Client: The target is a murein transglycosylase from Sphingomonadaceae.

Target sequence: MGQCIRQAAAGRTWLERTLWGLRDQEAGWIGAEVLNTNGSYDLGPLQINSSWVPKLAALTGRSARDVRFWLINDPCFNVQAARWIFLSGLSVTGDYWKAIGVYHSPTGWRQRRYVTSVVDHLQRRFGAAMFDK

Starting binder: MSKREIVKELEKKIEKKAESFSPSVQLSIAQKFEEIDKFLAKSSSDEDYDEVIDKLEKMLDFLDNYDGSDKDVQAEASKIFAKYADDFKKK

Folding the sequences together gives this model.
């Protein structure tokens, strides 16, 4: 996981720390397929929802079947996909904490709860250092 | 070909060469091309297109001479395309 997160962040400390916070909050594992009440699945270490599979397939030019398999079984692909999802939300919202919230849910109260939990994870790992350059 | 079409053809060539790399590297490259496309959508100057074309050609040259690991590919792509990365500050 750590090597995959460093590779996805590509030298940007704020992004590396963000991915650790998301990973800790999601608490998934390699091989995870967790069924949701709406019939979708949360996949792999960062619990990426299967609804993202068509968009990732379009982005990469790879089949939906291969993308789904890699989200479940390839930890570096899973982390790289989480990076793309987060940065896409950041581009749309223009706000770091809103992007954290929308990574999880479109629903405002779920977003706020999720952000609180991610803040806790970041503080436990990085403390005051998360505010360093 | 228009400069927009030249950019797309260069992106295709790079993605074709990258097919042998890990899925995560392929996704990383695709993300960088999405960032470039957003940059060009906000700018229409010939100079911006010429700059992007130059950087895409540098990436192709790197891949043509490359025989190392997937990690080197991702690092070089990040270096070449650094200008187009979203560098959003927290708060």
């Amino acid at each position: 996981m750590g090597q995959c997160i460093r590779q996805a962040a590509a030298g940007r400390t704020w992004l590396e720390r963000t991915l650790w916070g998301l990973r800790d909050q999601e608490a998934g594992w390699i091989g995870a397929e967790v069924l949701n009440t709406n019939g979708s699945y949360d996949l792999g270490p960062l619990q990426i929802n299967s609804s993202w599979v068509p968009k990732l397939a379009a982005l990469t030019g790879r089949s939906a079947r291969d993308v789904r398999f890699w989200l479940i079984n390839d930890p570096c692909f899973n982390v790289q996909a989480a990076r793309w999802i987060f940065l896409s939300g950041l581009s749309v919202t223009g706000d770091y904490w809103k992007a954290i919230g929308v990574y999880h849910s479109p629903t405002g109260w779920r977003q706020r709860r999720y952000v609180t939990s991610v803040v806790d994870h970041l503080q436990r790992r990085f403390g005051a250092a998360m505010f360093d350059k | 070909m228009s400069k927009r079409e030249i950019v797309k053809e260069l992106e295709k060539k790079i993605e074709k060469k990258a097919e042998s790399f890990s899925p995560s590297v392929q996704l990383s490259i695709a993300q960088k091309f999405e960032e470039i496309d957003k940059f060009l959508a906000k700018s229409s100057s010939d100079e911006d297109y010429d700059e992007v074309i130059d950087k895409l050609e540098k990436m192709l040259d790197f891949l043509d001479n490359y025989d190392g690991s997937d990690k080197d590919v991702q690092a070089e792509a990040s270096k070449i395309f650094a200008k187009y990365a979203d560098d959003f500050k927290k708060k």

Consultant: All structures and effects of sequence changes here are computed predictions, not measurements.

Client: Would L27T+Q74S+K90V in the binder help or hurt the interaction?

Consultant: Hurt, badly, the prediction says. In the starting design, our first reference, Leu27 nestles among the target's Leu56, Leu59, Thr60, Phe77, Gln80 and Ala81, while Gln74 and Lys90 make hydrogen bonds. The variant cannot be placed reliably. Small, polar threonine probably suits that largely hydrophobic pocket poorly, but the changes are not separated.

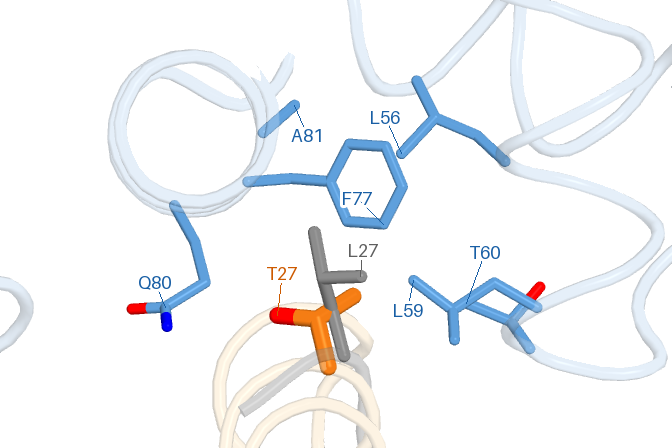
L27T overlaid on the earlier pose near target Leu56, Leu59 and Phe77, with the old side chain gray, the new orange and target residues blue. Throughout, dashed lines are the polar contacts of just the one model drawn; the text follows the consensus of the predictions, so the two can differ.

Client: How would P23V+F88W change engagement with the target?

Consultant: It sharply weakens predicted engagement. Pro23, in the binder's second helix, rests against target Trp70 and Phe77, and Phe88, in its tail, against Leu90 and Tyr96. No dependable pose remains. Both replacements are nonpolar, so shape may be the problem.

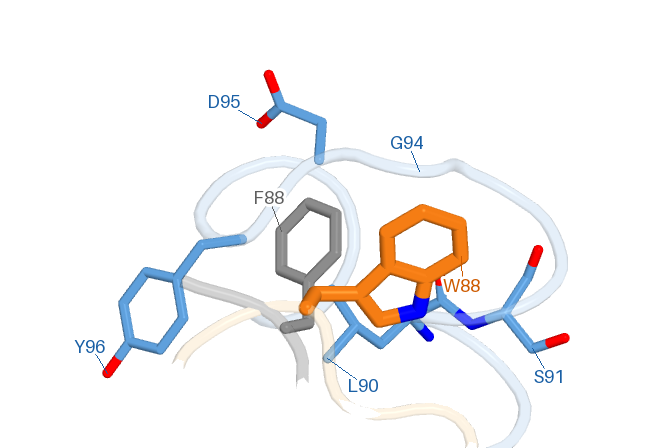
F88W with target Leu90, Ser91 and Tyr96.

Client: Does E34R+K38H improve or worsen binding?

Consultant: It worsens predicted binding. The binder's Glu34 hydrogen-bonds to target Trp84, whereas arginine only leans on Leu59. Carboxylate can accept a bond from tryptophan's ring NH and arginine cannot, which may explain the loss. Position 38 has no lasting contact either way.

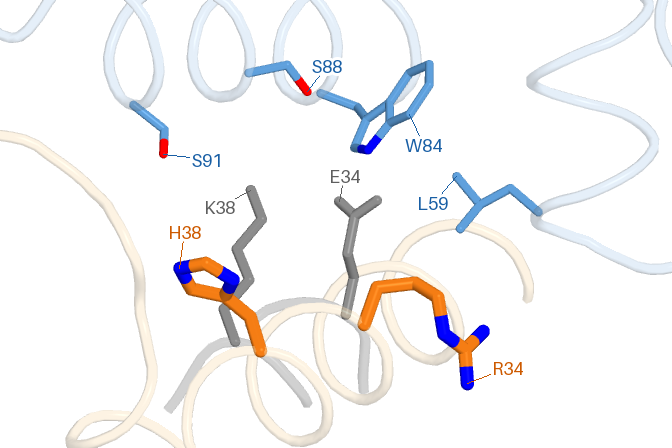
E34R+K38H with target Leu59, Trp84 and Ser88.

Client: Is E35L+S78P+D87G worse at binding than the reference?

Consultant: Yes, it is predicted to be worse. The original residues only graze the target, and their replacements lose even that. The binder's Lys71 and Gln74 also let go of target Gln7. Proline may disturb the fourth helix, which carries them.

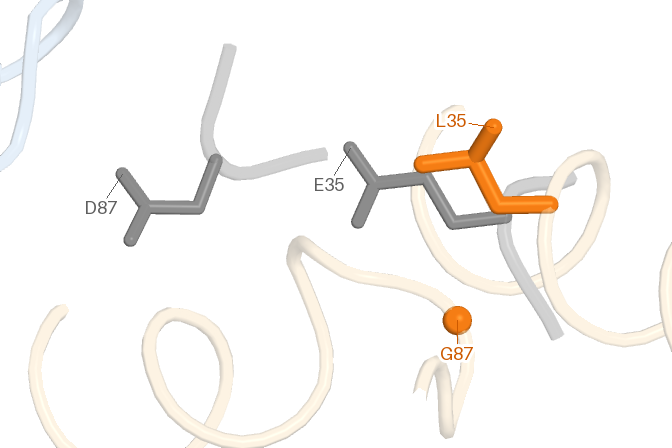
D87G and E35L, with the old binder overlaid on the new pose and no target residue close enough to draw.

Client: Is binding preserved, improved or reduced following Q31R+E35N+K71Q?

Consultant: Greatly reduced in the model, which finds no convincing pose. In the reference, Gln31 hydrogen-bonds to target Gln80 and Arg83 and lies against Trp84, Glu35 skims Arg83, and Lys71 meets Gln7. Adding positive charge and removing negative charge beside Arg83 could be unfavorable.

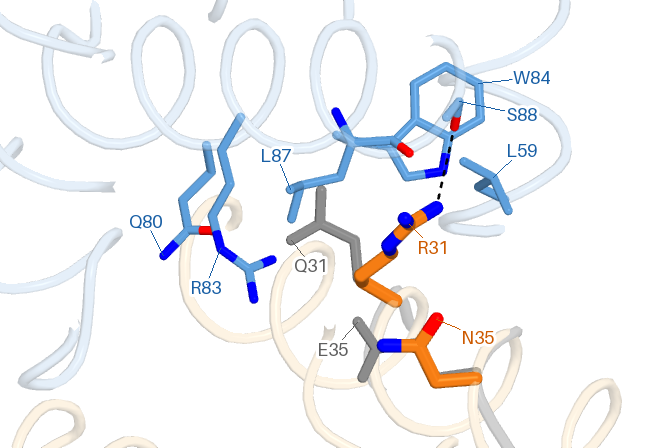
Q31R and E35N with target Gln80, Arg83 and Trp84.

Client: Would Q31T+K91R help or hurt?

Consultant: Help, by prediction, so this becomes the reference. Thr31 keeps the bond to target Arg83 and the contact with Trp84, but gives up the bonds to Gln80. Position 91 stays unengaged. Threonine's compact, partly nonpolar side chain may suit Trp84, though the contacts don't explain the gain.

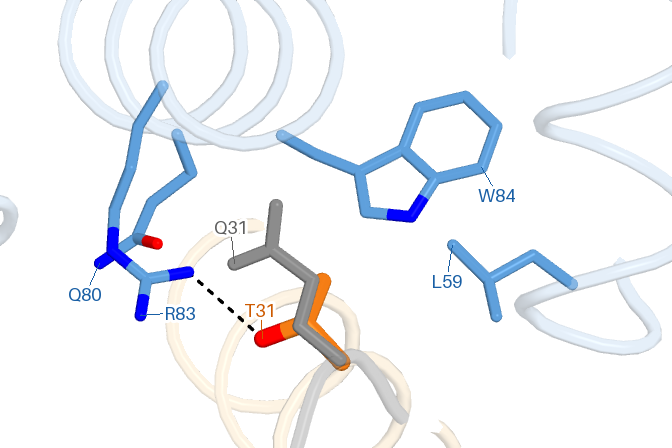
Q31T with target Gln80, Arg83 and Trp84.

Client: How would S28M change engagement?

Consultant: It weakens predicted engagement. Methionine presses against target Gln80, which serine only brushes, but the binder's neighboring Leu27 loses Leu56 and Leu59. The extra bulk seems to lever it partly out of its pocket.

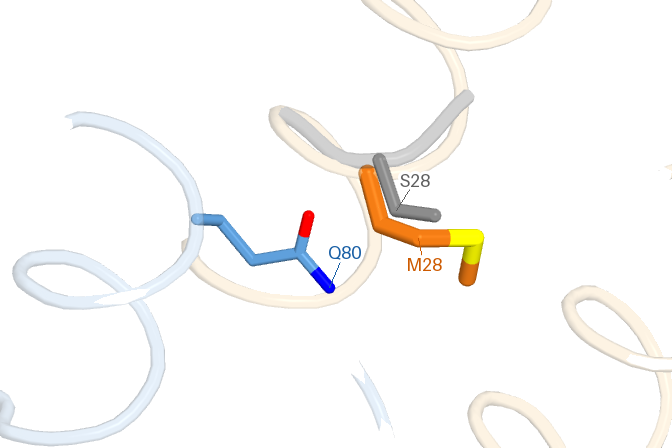
S28M with target Gln80.

Client: Does F88I improve or worsen binding?

Consultant: Neither; it looks neutral in the model, and the reference stays. Isoleucine keeps the contacts Phe88 now has with target Trp14 and Tyr96, and loses Leu90. An aromatic ring appears dispensable in this setting.

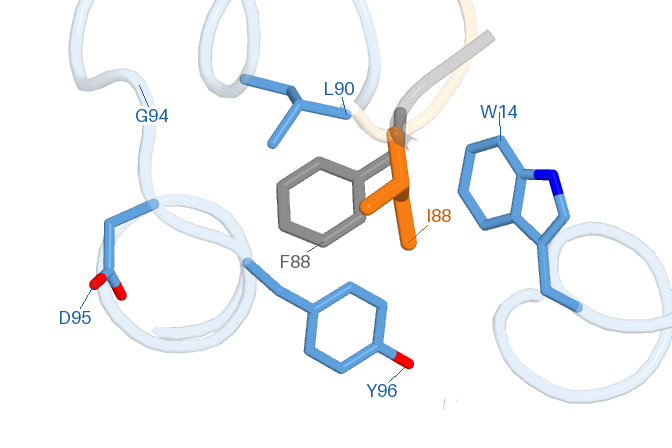
F88I with target Trp14, Leu90 and Tyr96.

Client: Is P23L+S28Y+Q74H worse than the reference?

Consultant: Yes, far worse by prediction, with no trustworthy placement. The changes replace the proline against target Trp70 and Phe77, the serine near Gln80, and the glutamine bonded to Gln7's backbone. Crowding by tyrosine would fit the S28M result, but any of them could contribute.

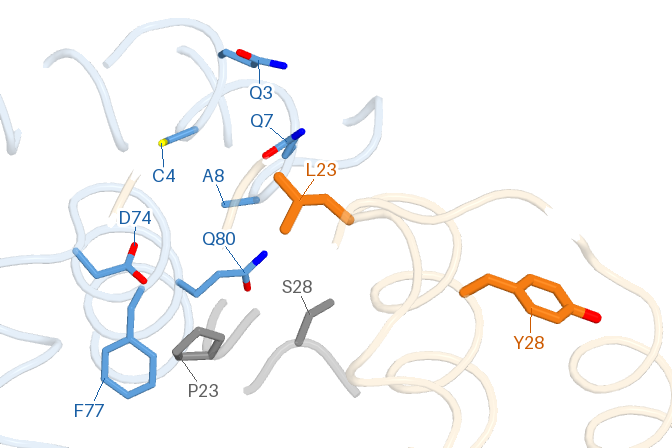
P23L and S28Y overlaid on the earlier pose, with target Gln7, Phe77 and Gln80.

Client: Is binding preserved, improved or reduced following E15L?

Consultant: Predicted binding improves, making this the reference. Glu15, in the binder's first helix, has no lasting contact, while leucine lightly meets target Leu59, Thr60 and Arg62. A nonpolar side chain plausibly suits the edge of that hydrophobic patch. The gain comes despite losing Leu27's contact with Leu59, and the hydrogen bond from Thr31 and salt bridge from Glu35 to target Arg83.

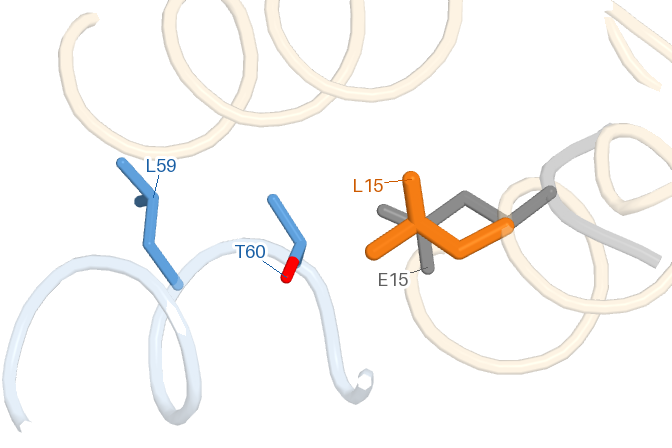
E15L with target Leu59 and Thr60.

Client: Would A30L+F88I help or hurt?

Consultant: Hurt, and the predicted drop is large. Leu30 meets target Leu59 and Thr60 as alanine does, but the binder's Leu27 loses Thr60 and Glu34 loses Leu59. Ile88 keeps target Trp14 and trades Leu87, Leu90 and Ser91 for Tyr96. F88I alone is neutral on the earlier reference, so crowding at position 30 is the likelier cause.

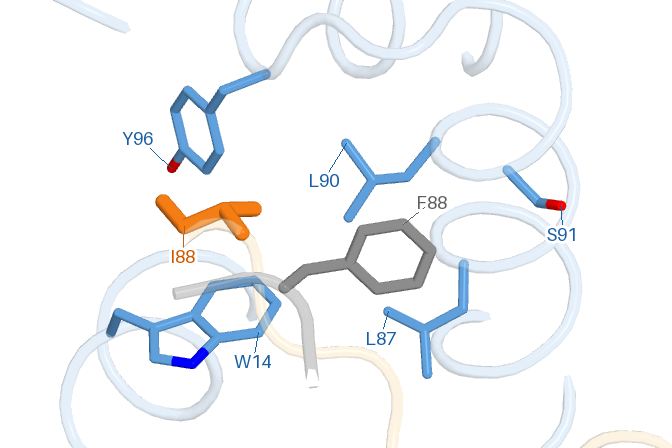
F88I with target Trp14, Leu87, Leu90 and Tyr96.

Client: How would A18S change engagement?

Consultant: It leaves predicted engagement about unchanged. Serine just reaches target Arg62, where alanine makes no regular contact, apparently too faint a touch to matter. The reference stays.

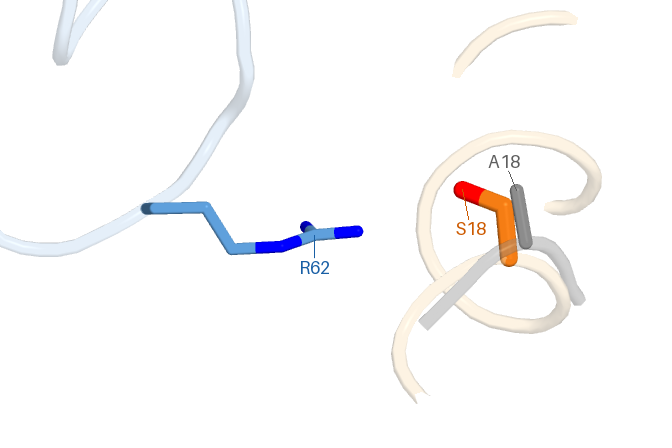
A18S with target Arg62.

Client: Does S20K+A30G+D61V improve or worsen binding?

Consultant: It improves predicted binding and becomes the reference. Positions 20 and 61 stay unengaged. Gly30 only skims target Leu59, where alanine sits against Leu59 and Thr60, yet the binder's Leu15 now settles on Thr60 and Leu27 regains Leu59. Gln74 loses its bond to target Gln7. Removing a methyl may let the helices sit closer, though this step doesn't isolate glycine's share.

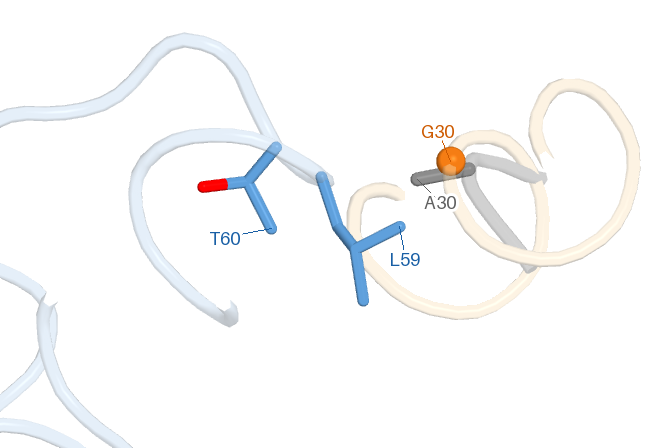
A30G with target Leu59 and Thr60.

Client: Is K16E+K71E+K89Y worse than the reference?

Consultant: No, it is predicted to be equivalent, and is not kept. None of these lysines holds the target. Glu16 grazes target Arg62, Glu71 hydrogen-bonds to Gln7, and Tyr89 lies against Trp14 and Leu90. These additions around the rim bring no net gain.

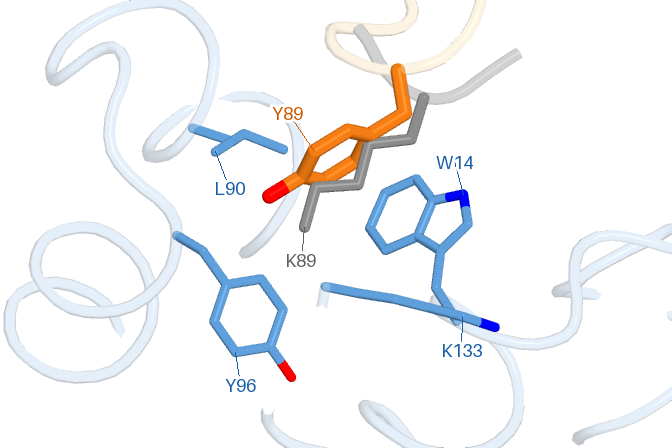
K89Y with target Trp14, Leu90 and Tyr96.

Client: Is binding preserved, improved or reduced following K38L+S78D+K89Y?

Consultant: Preserved in the model, so the reference stands. All start out unengaged, and Leu38 stays so. Asp78 brushes target Ala10, while Tyr89 meets Leu87 and makes a backbone hydrogen bond with Arg12. The binder's Glu34 loses target Trp84, so gains and losses may cancel.

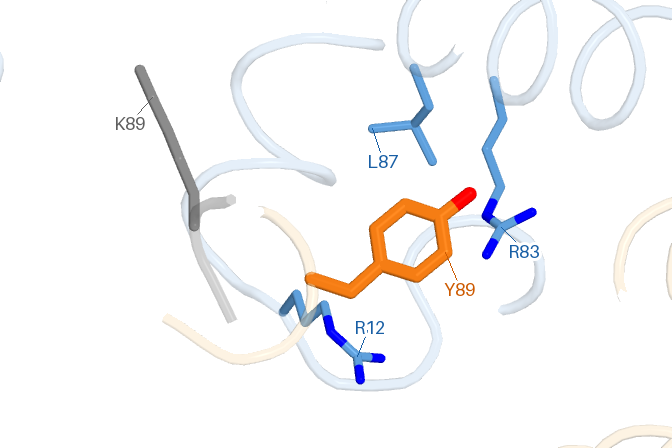
K89Y near target Arg12, Arg83 and Leu87, with the old binder overlaid on the new pose.

Client: Would S78D+A82G+K89Y help or hurt?

Consultant: Neither, really, by prediction, and nothing carries forward. Asp78 again skims target Ala10, position 82 remains out of contact, and Tyr89 rests on Arg12, Trp14 and Leu87. Tyrosine's shifting partners suggest that the tail has no single preferred seat.

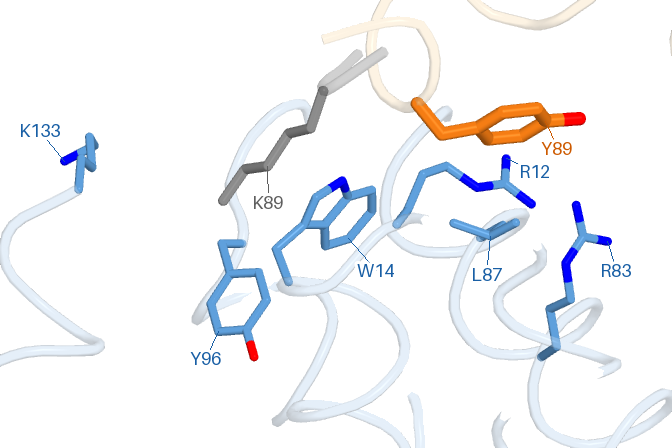
K89Y with target Arg12, Trp14 and Leu87.

Client: How would L15I+E34K change engagement?

Consultant: It weakens predicted engagement. Ile15 swaps leucine's contact with target Thr60 for a backbone hydrogen bond with Arg62, which the binder's Glu19 stops touching. Lys34 keeps target Leu59 but loses Trp84. Like arginine, lysine cannot accept tryptophan's hydrogen bond, though neither change at 34 is tested alone.

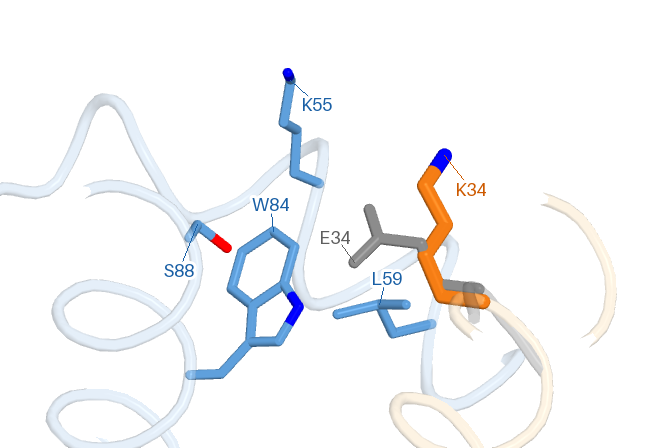
E34K with target Lys55, Leu59 and Trp84.

Client: Does S28A+E47K improve or worsen binding?

Consultant: Neither; the prediction is neutral and the reference holds. Alanine grazes target Gln80 as serine does, and position 47, in the binder's third helix, remains uninvolved. Small size seems to matter more at 28 than a hydroxyl.

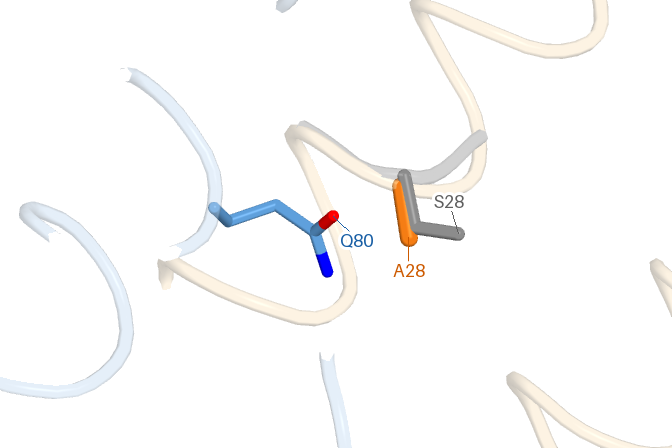
S28A with target Gln80.

Client: Is K16E+D54E worse than the reference?

Consultant: No, it is modelled as equivalent, and is not kept. Glu16 touches target Arg62 lightly, unlike lysine, and the binder's Leu15 gains a backbone bond there. Position 54 makes no contact either way. Opposite charges at this presumably exposed edge seem to add little.

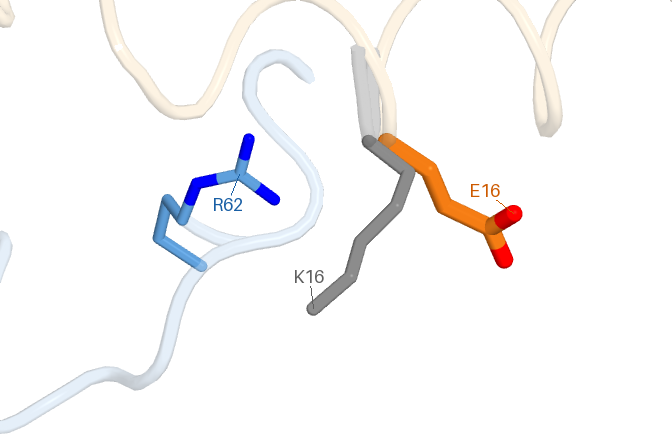
K16E with target Arg62.

Client: Which design comes out best overall?

Consultant: The one carrying E15L+S20K+A30G+Q31T+D61V+K91R. Its predicted binding is far better than the start's, with a confidently modelled interface.

Final binder: MSKREIVKELEKKILKKAEKFSPSVQLSIGTKFEEIDKFLAKSSSDEDYDEVIDKLEKMLVFLDNYDGSDKDVQAEASKIFAKYADDFKKR

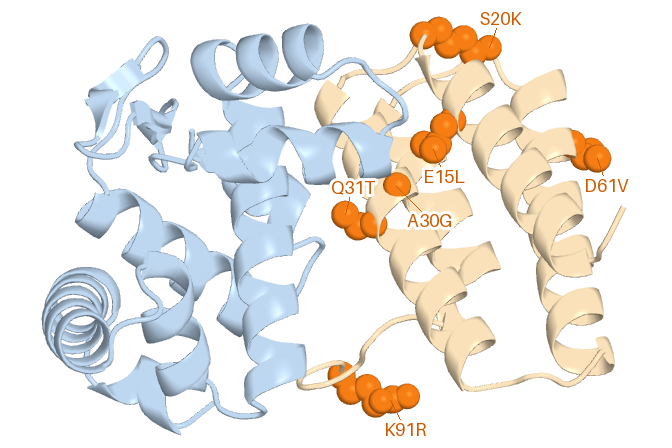
The whole final complex, target pale blue and binder pale orange, with side chains that differ from the start as orange spheres.

Client: What does this target want from a binder?

Consultant: The predictions favor a close-fitting second helix, with Leu27 in the hydrophobic pocket around target Leu56, Leu59 and Phe77. Around it, they favor Pro23 against Trp70 and Phe77, Ser24 against Cys76, Gln26 bonded to Arg62, and compact Thr31 and the hydrogen-bond acceptor Glu34 against Trp84. The binder's positions 28 and 30 do best small.

From the first helix, nonpolar Leu15 meets target Thr60, and Glu19 meets Arg62. In the tail, Phe88 rests on target Leu90 and Ser91, though isoleucine can be tolerated.

The predictions argue against bulk at 28 and, less directly because those changes come in groups, against bulk at 30, positive charge at 31 or 34, replacing Pro23 or Leu27, and proline within the fourth helix. Extra contacts from positions 16, 18, 71 or 89 bring no clear predicted benefit.